# Side-chain edits in a minibinder against nitrate reductase

The target is a nitrate reductase from Hyphomicrobiales, and the sequence used may represent one domain of it. The site is a largely hydrophobic face of beta strands, bordered by charged residues and a proline-containing loop.

Target sequence: MALFGFGTRRPAADQGAREAIVAWVRHHGGLADPVVVKASEIVCADPVCPGTETVILILAPGRPTRAVKVARPMPEVTEADVIAALAGEGAPSEP

Starting binder: PSREEEIESLEDNEKNLEEGKDIVEEKLRRGDSEDPDTDRRILRFIEKQLDIIRKQIKELKAQ

Structure prediction before any mutation:
């Protein structure tokens, strides 16, 4: 459905950004293929920063799960942002 | 972005987080987690985010 899909779909932009982030995480984290990397947008609930953030989950069997955040929506995340987030070593999402 | 685009984006994020949740739950169930307390903490984080996303989807669909 061209009309239904035109202008209302952002799969290429969202997929491209998500794929770039995942690739950067795998590269700079030295991650092997069996490790699952998920990049997702979340909403910052803090009234000081009401906006969209990116959470990166690094999921490996036999290893602790890592969750790292970048304070930007996925299309705005840069390679430098990923490197900095990984250097924080999964700045934990503590309850 | 249109309402439909926002809903689609949220549903993509919901699915991606659900897949992550399923993997963490499986790690815990099979004993493959080296640090189960960290994995449980991350599960709670994922569940909180899913609750927020599902509420946003519901609100957008109600408009």
């Amino acid at each position: 459905m061209a009309l239904f899909g035109f202008g209302t779909r952002r799969p290429a932009a969202d997929q491209g950004a998500r794929e770039a982030i995942v690739a950067w995480v795998r590269h700079h984290g030295g991650l092997a293929d069996p490790v699952v990397v998920k990049a997702s947008e979340i909403v910052c609930a803090d009234p000081v920063c009401p906006g969209t953030e990116t959470v990166i989950l690094i999921l490996a069997p036999g290893r602790p799960t890592r969750a790292v955040k970048v304070a930007r929506p996925m299309p705005e995340v840069t390679e430098a942002d990923v490197i900095a987030a990984l250097a924080g070593e999964g700045a934990p999402s503590e309850p | 972005p249109s309402r439909e685009e926002e809903i689609e984006s949220l549903e993509d994020n919901e699915k991606n987080l659900e897949e992550g949740k399923d993997i963490v739950e499986e790690k815990l169930r099979r004993g493959d987690s080296e640090d189960p307390d960290t994995d449980r903490r991350i599960l709670r984080f994922i569940e909180k985010q899913l609750d927020i996303i599902r509420k946003q989807i519901k609100e957008l669909k109600a408009q």

All structures and outcomes here are computed predictions, with no affinity measurements behind them.

The binder has 63 residues, forming two helices joined by a loop. The first helix lies along target Val36, Lys38 and Ser40, the second covers target Ile42, Val55 and Leu57, and the loop meets target Gly62 to Pro64. Each variant is made from the running best and compared with it. Residues belong to the binder unless marked as the target's.

## The strand face and its edges

The first variant has glutamine in place of Leu17, which rests on target Ser40, and isoleucine in place of Asp35, which touches target Pro64. The pair is predicted to be harmful and is dropped. Both new residues keep those partners, but Glu34 loses contact with target Arg63. A polar amide may suit the strand face poorly, or isoleucine may suit the loop poorly.

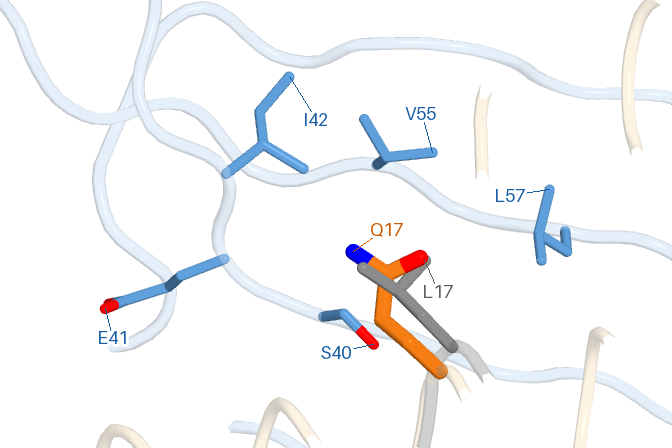
Glutamine in place of Leu17 near target Ser40, Ile42 and Leu57, with the old side chain gray, the new one orange and target residues blue. These views use one predicted model apiece and draw its polar contacts as dashes; the description keeps to bonds found in a majority of the models.

Next, phenylalanine in place of Leu17, again at target Ser40, comes with glutamine in place of Lys27, which hydrogen-bonds to target Thr65 and the backbone of target Ala60 and Arg63. The modelled interface deteriorates, so the starting design stays. Phe17 additionally reaches target Ile42 and Leu57, while Gln27 only grazes the target loop. Losing the lysine's hydrogen bonds may outweigh the extra packing.

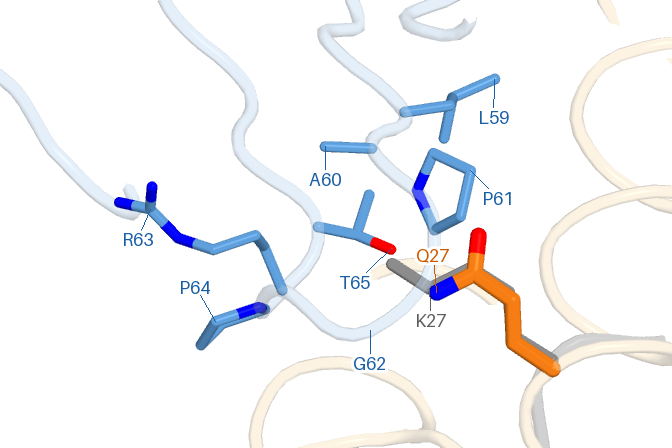
Glutamine in place of Lys27, with target Ala60, Arg63 and Thr65.

Leucine in place of Glu5, which brushes target Arg9 and Arg10, is paired with valine in place of Arg44, which has no lasting target contact. The edits are predicted to be harmless but bring no gain and are not kept. Leu5 settles against target Arg10 and Val44 finds no partner, suggesting that both positions are peripheral.

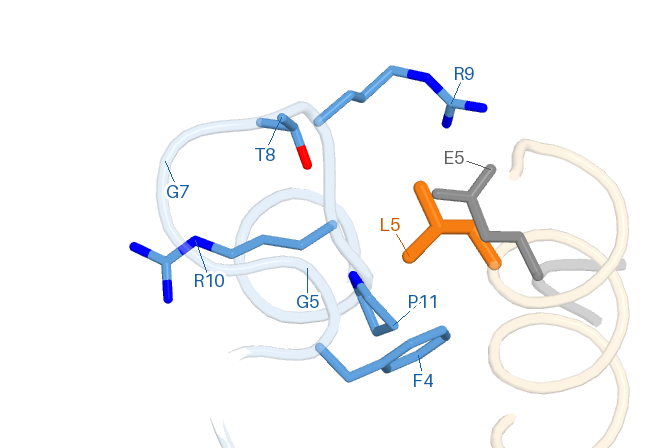
Leucine in place of Glu5, with target Arg9, Arg10 and Pro11.

Another variant puts alanine in place of Asp12, which lightly touches target Arg18, and aspartate in place of Asn13, which lies against target Ser40 and Glu41 and hydrogen-bonds to the latter's backbone. The modelled interface improves, and this becomes the running best. Asp13 keeps those contacts and adds a salt bridge to target Arg18, despite the nearby negative charge of target Glu41. Ala12 remains marginal, and Phe45 gains contact with target Pro95. The charge pairing may help, as may alanine's preference for helices, but their effects are not separated.

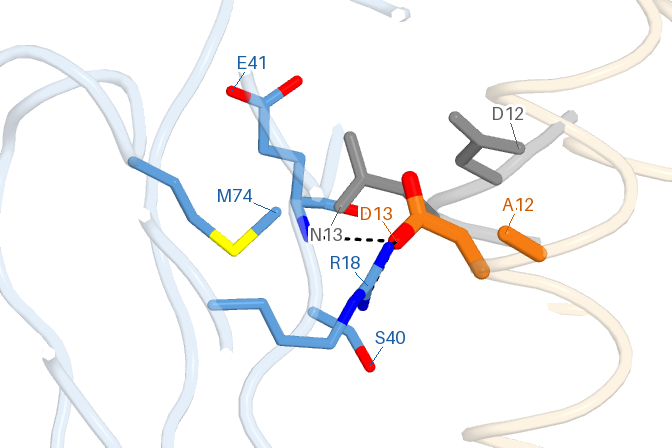
Aspartate in place of Asn13 and alanine in place of Asp12, with target Arg18, Ser40 and Glu41.

## Around target Thr65 and Arg18

Phenylalanine in place of Ser9, which touches target Pro11, accompanies tyrosine in place of Asp39, which hydrogen-bonds to both the backbone and side chain of target Thr65. This combination is predicted to be very harmful and is discarded. The binder can no longer be placed reliably on the target, so no new contacts can be described. Either ring may be too large for its position.

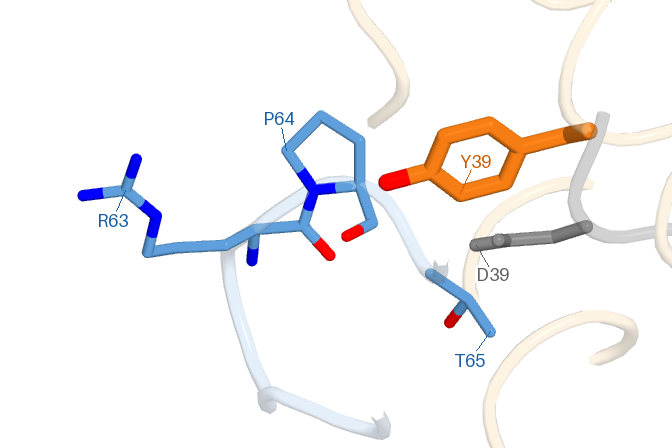
Tyrosine in place of Asp39, with target Arg63, Pro64 and Thr65.

A single edit puts tyrosine in place of Val24, which just reaches target Leu59 and Thr65. The modelled interface deteriorates sharply, and valine stays. Tyr24 presses against both residues, but Asp39 loses its bond to the target Thr65 backbone and Phe45 leaves target Pro95. The ring probably shifts how the binder sits, so closer local contact comes with a poorer overall fit.

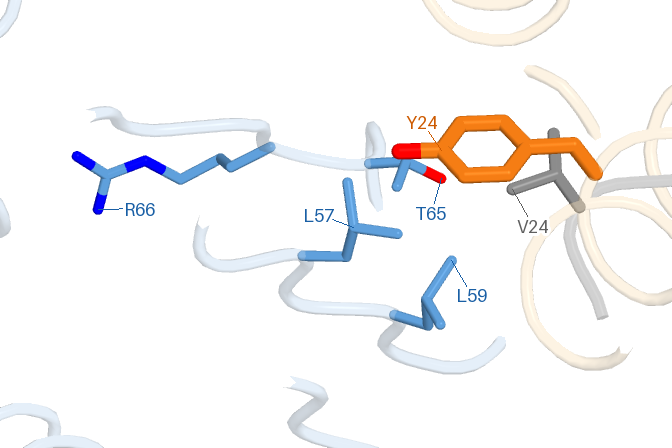
Tyrosine in place of Val24, with target Leu59 and Thr65.

Aspartate in place of Ala12, at the fringe of target Arg18, is combined with leucine in place of Asp39, the hydrogen-bond partner of target Thr65. The variant is predicted to be strongly harmful and is set aside. Asp12 makes little contact, while Leu39 touches target Thr65 with a side chain that cannot hydrogen-bond. Glu34, Asp35 and Phe45 lose target Gly62, Pro64 and Pro95, respectively. Losing a polar anchor plausibly loosens the loop, although Asp12 may share the cost.

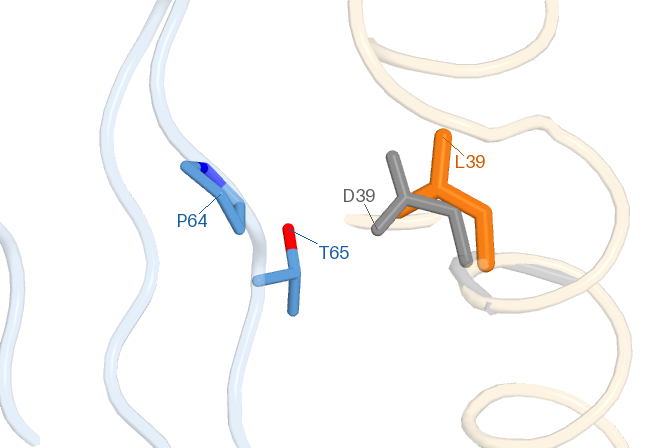
Leucine in place of Asp39, with target Pro64 and Thr65.

With asparagine in place of Ser9, which sits against target Pro11, the modelled interface holds about level and the running best stands. Asn9 contacts target Asp14 instead, apparently exchanging one modest contact for another.

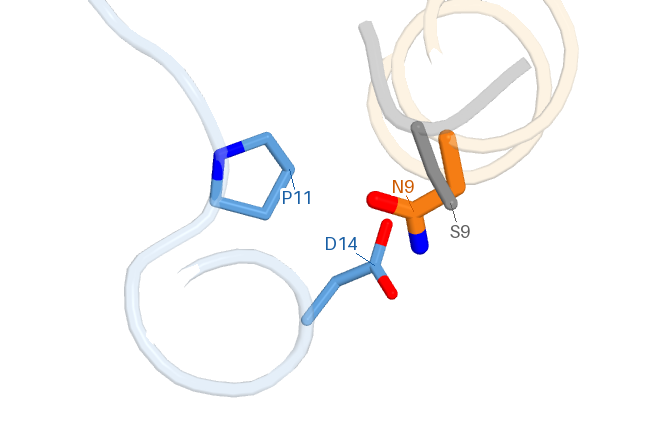
Asparagine in place of Ser9, with target Pro11 and Asp14.

The next variant has asparagine in place of Asp13, the salt-bridge partner of target Arg18, and methionine in place of Phe45, which covers target Ile42, Val55 and Pro95. It is predicted to be harmless and is not adopted. Asn13 hydrogen-bonds to target Arg18 and the target Glu41 backbone. Met45 only skims target Val55 and Ile46 leaves target Leu57, but Gln49 gains packing and a hydrogen bond at the backbone of target Val43. Gains may offset losses, and the salt bridge appears dispensable in this setting.

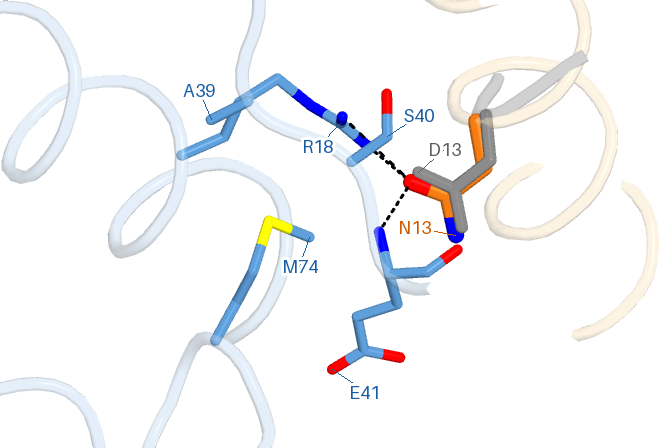
Asparagine in place of Asp13, with target Arg18, Ser40 and Glu41.

Leucine in place of Thr38, a residue in faint contact with target Thr65, is predicted to be harmless, leaving the running best unchanged. Leu38 reaches target Pro92 and Ser9 gains a hydrogen bond to target Asp14, while Asp39 loses its bond to the target Thr65 backbone. That bond can apparently be spared, at least when other contacts form.

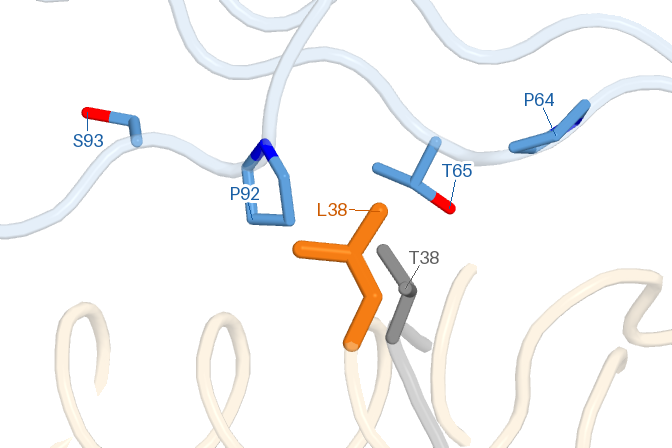
Leucine in place of Thr38, with target Thr65 and Pro92.

## The connecting loop and flanking helices

In the binder's loop, glycine goes in place of Glu34, which lies against target Gly62 and Pro64. The edit is predicted to be helpful and is carried forward. Gly34 hardly touches the target, while farther away Glu5 meets target Pro11 and Ser9 hydrogen-bonds to target Asp14. Local contacts do not explain the gain, though glycine's backbone freedom may let the helices settle more favorably.

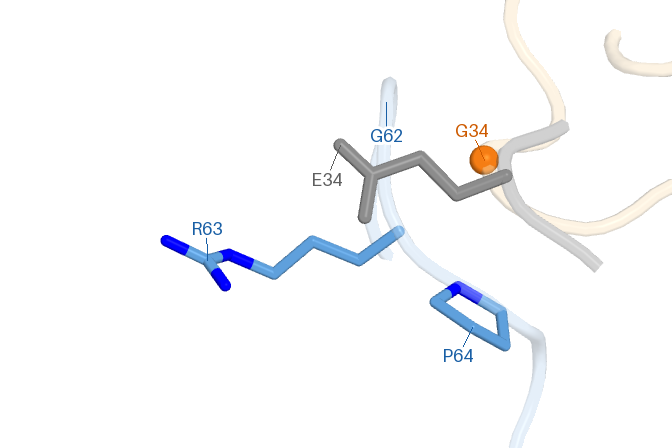
Glycine in place of Glu34, with target Gly62, Arg63 and Pro64.

Glycine in place of Ala12, which grazes target Arg18, is tested with lysine in place of Asp39, which hydrogen-bonds to target Thr65. The modelled interface deteriorates greatly, and neither edit is kept. Gly12 has no stable contact and Lys39 scarcely reaches target Thr65. Ser33 gains hydrogen bonds to the target loop's backbone, but Pro1, Glu5 and Ser9 all lose interactions. Lysine cannot replace aspartate as a hydrogen-bond acceptor and glycine tends to destabilize helices, so either could be responsible.

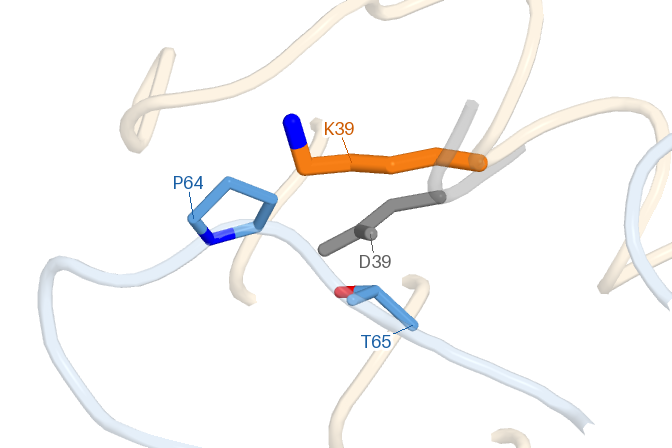
Lysine in place of Asp39, with target Pro64 and Thr65.

A variant spanning both helices has glutamine in place of Asn16 and leucine in place of Gln49. Asn16 touches target Lys38 and hydrogen-bonds to target Ser40 and the target Ala39 backbone, while Gln49 rests on target Ile42. The modelled interface improves, and both edits enter the running best. Gln16 gives up the serine bond but keeps the backbone bond and lies along target Arg18, Lys38 and Ala39. Leu49 spans target Ile42 and Val55, Phe45 shifts from target Ile42 to target Ala67, and the Asp13 backbone now bonds to target Ser40. Leucine plausibly suits the hydrophobic patch and glutamine's reach may help, but neither is tested alone.

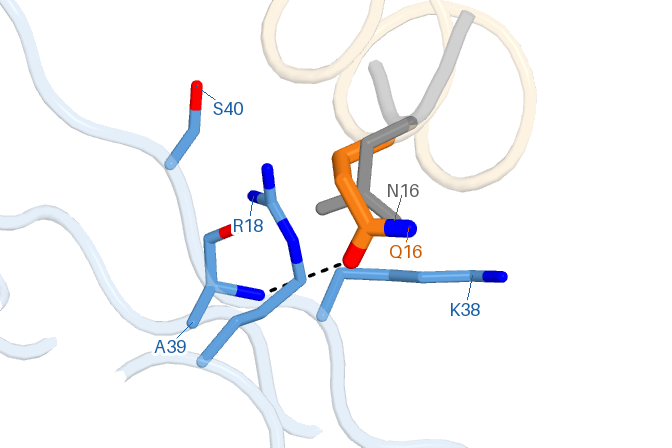
Glutamine in place of Asn16, with target Arg18, Lys38, Ala39 and Ser40.

Methionine in place of Asp32 comes with alanine in place of Ser33. Asp32 touches target Pro61 and bonds to the target Gly62 backbone through both its side chain and its backbone, whereas Ser33 only brushes that loop. The pair is predicted to be harmless and is not retained. Met32 keeps the proline contact and the bond between backbones, Ala33 stays marginal, and Val24 loses contact with target Thr65. The tolerance may arise because the surviving bond needs no particular side chain.

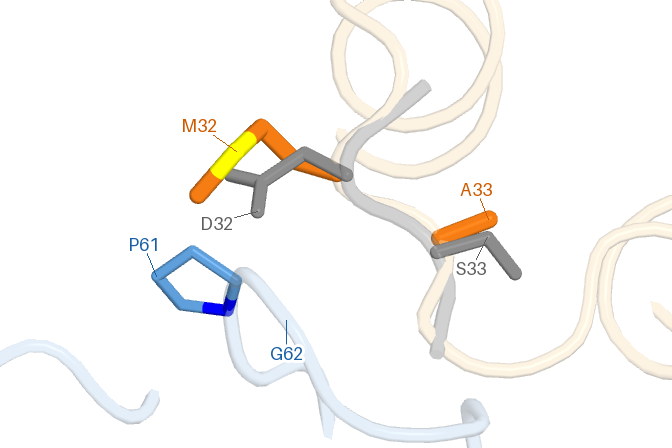
Methionine in place of Asp32 and alanine in place of Ser33, with target Pro61 and Gly62.

## Near the binder's termini

Methionine in place of Arg3 and arginine in place of Glu59 alter residues that lack a consistent target partner. The modelled interface is essentially unchanged, and the running best stays. Neither replacement engages the target, which probably explains why the altered charges matter little.

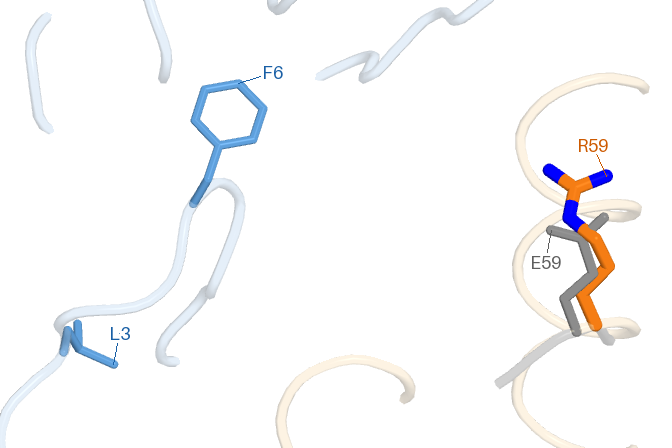
Arginine in place of Glu59, with target Leu3 and Phe6.

Phenylalanine goes in place of Glu8, which leans on target Pro11. The edit is predicted to be harmless and is not carried forward. Phe8 meets the same proline and no new partner, so the ring seems to offer little extra here.

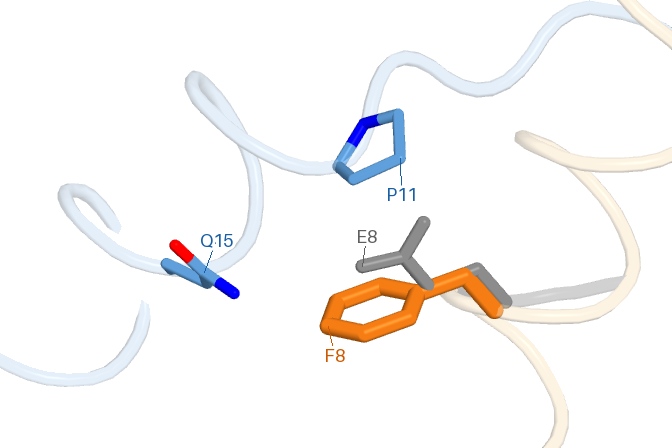
Phenylalanine in place of Glu8, with target Pro11 and Gln15.

Alanine in place of Pro1, which touches target Thr8, Arg9 and Arg10, is paired with proline in place of Asp35, beside target Pro64. The modelled interface fares about the same, and the running best is retained. Ala1 loses target Arg10, Pro35 keeps target Pro64, and Lys27 no longer packs against target Ala60. These small packing losses appear to cost little.

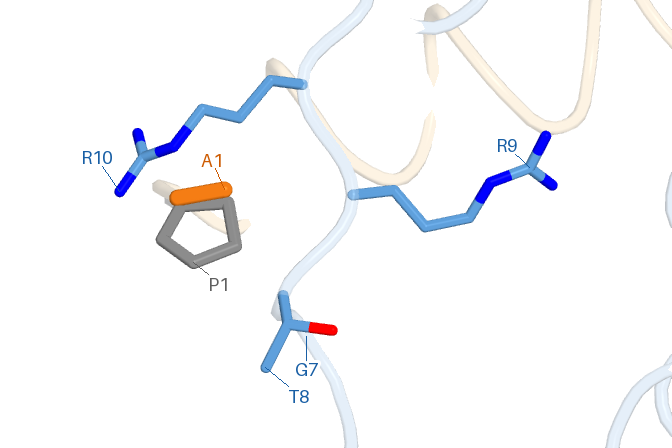
Alanine in place of Pro1, with target Thr8, Arg9 and Arg10.

## The interface as a whole

The overall best design carries Ala12, Asp13, Gln16, Gly34 and Leu49. It is predicted to be far better than the starting binder, and its interface is modelled with confidence.

Final binder: PSREEEIESLEADEKQLEEGKDIVEEKLRRGDSGDPDTDRRILRFIEKLLDIIRKQIKELKAQ

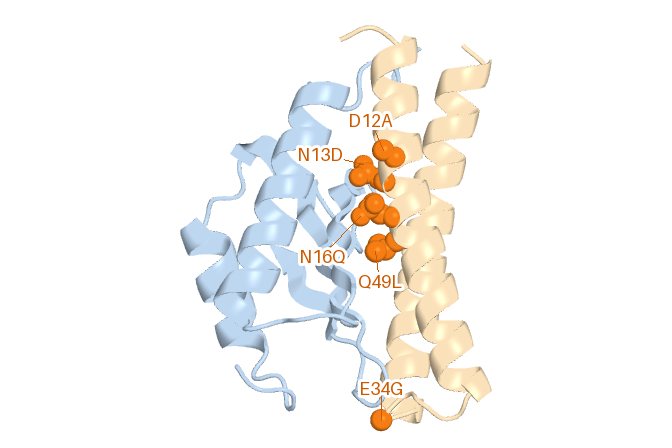
The final complex, with the target pale blue, the binder pale orange and side chains that differ from the start as orange spheres.

On the strand face, the predictions favor hydrophobic side chains: Ile23 on target Val36 and Leu59, and Phe45, Ile46, Leu49 and Ile53 over target Ile42, Val55, Leu57 and Ala67. Along the polar edge, they favor aspartate or asparagine at position 13 for target Arg18 and the target Glu41 backbone, with Gln16 bonding to the target Ala39 backbone and Glu19 pairing with target Lys38. Alanine at 12 and leucine at 17 accompany these, although neither is tested alone.

At the target loop, the favored design uses Lys27 and Asp39 as hydrogen-bond partners for target Thr65 and the nearby backbone, along with a backbone bond from position 32 and glycine at 34. The predictions argue against a bulky ring at 24 and, on the evidence of paired edits, against replacing Lys27 or Asp39. They show no benefit from the hydrophobic side chains tried at the periphery, favoring hydrophobic cover on the strands and preserved hydrogen bonds on either side.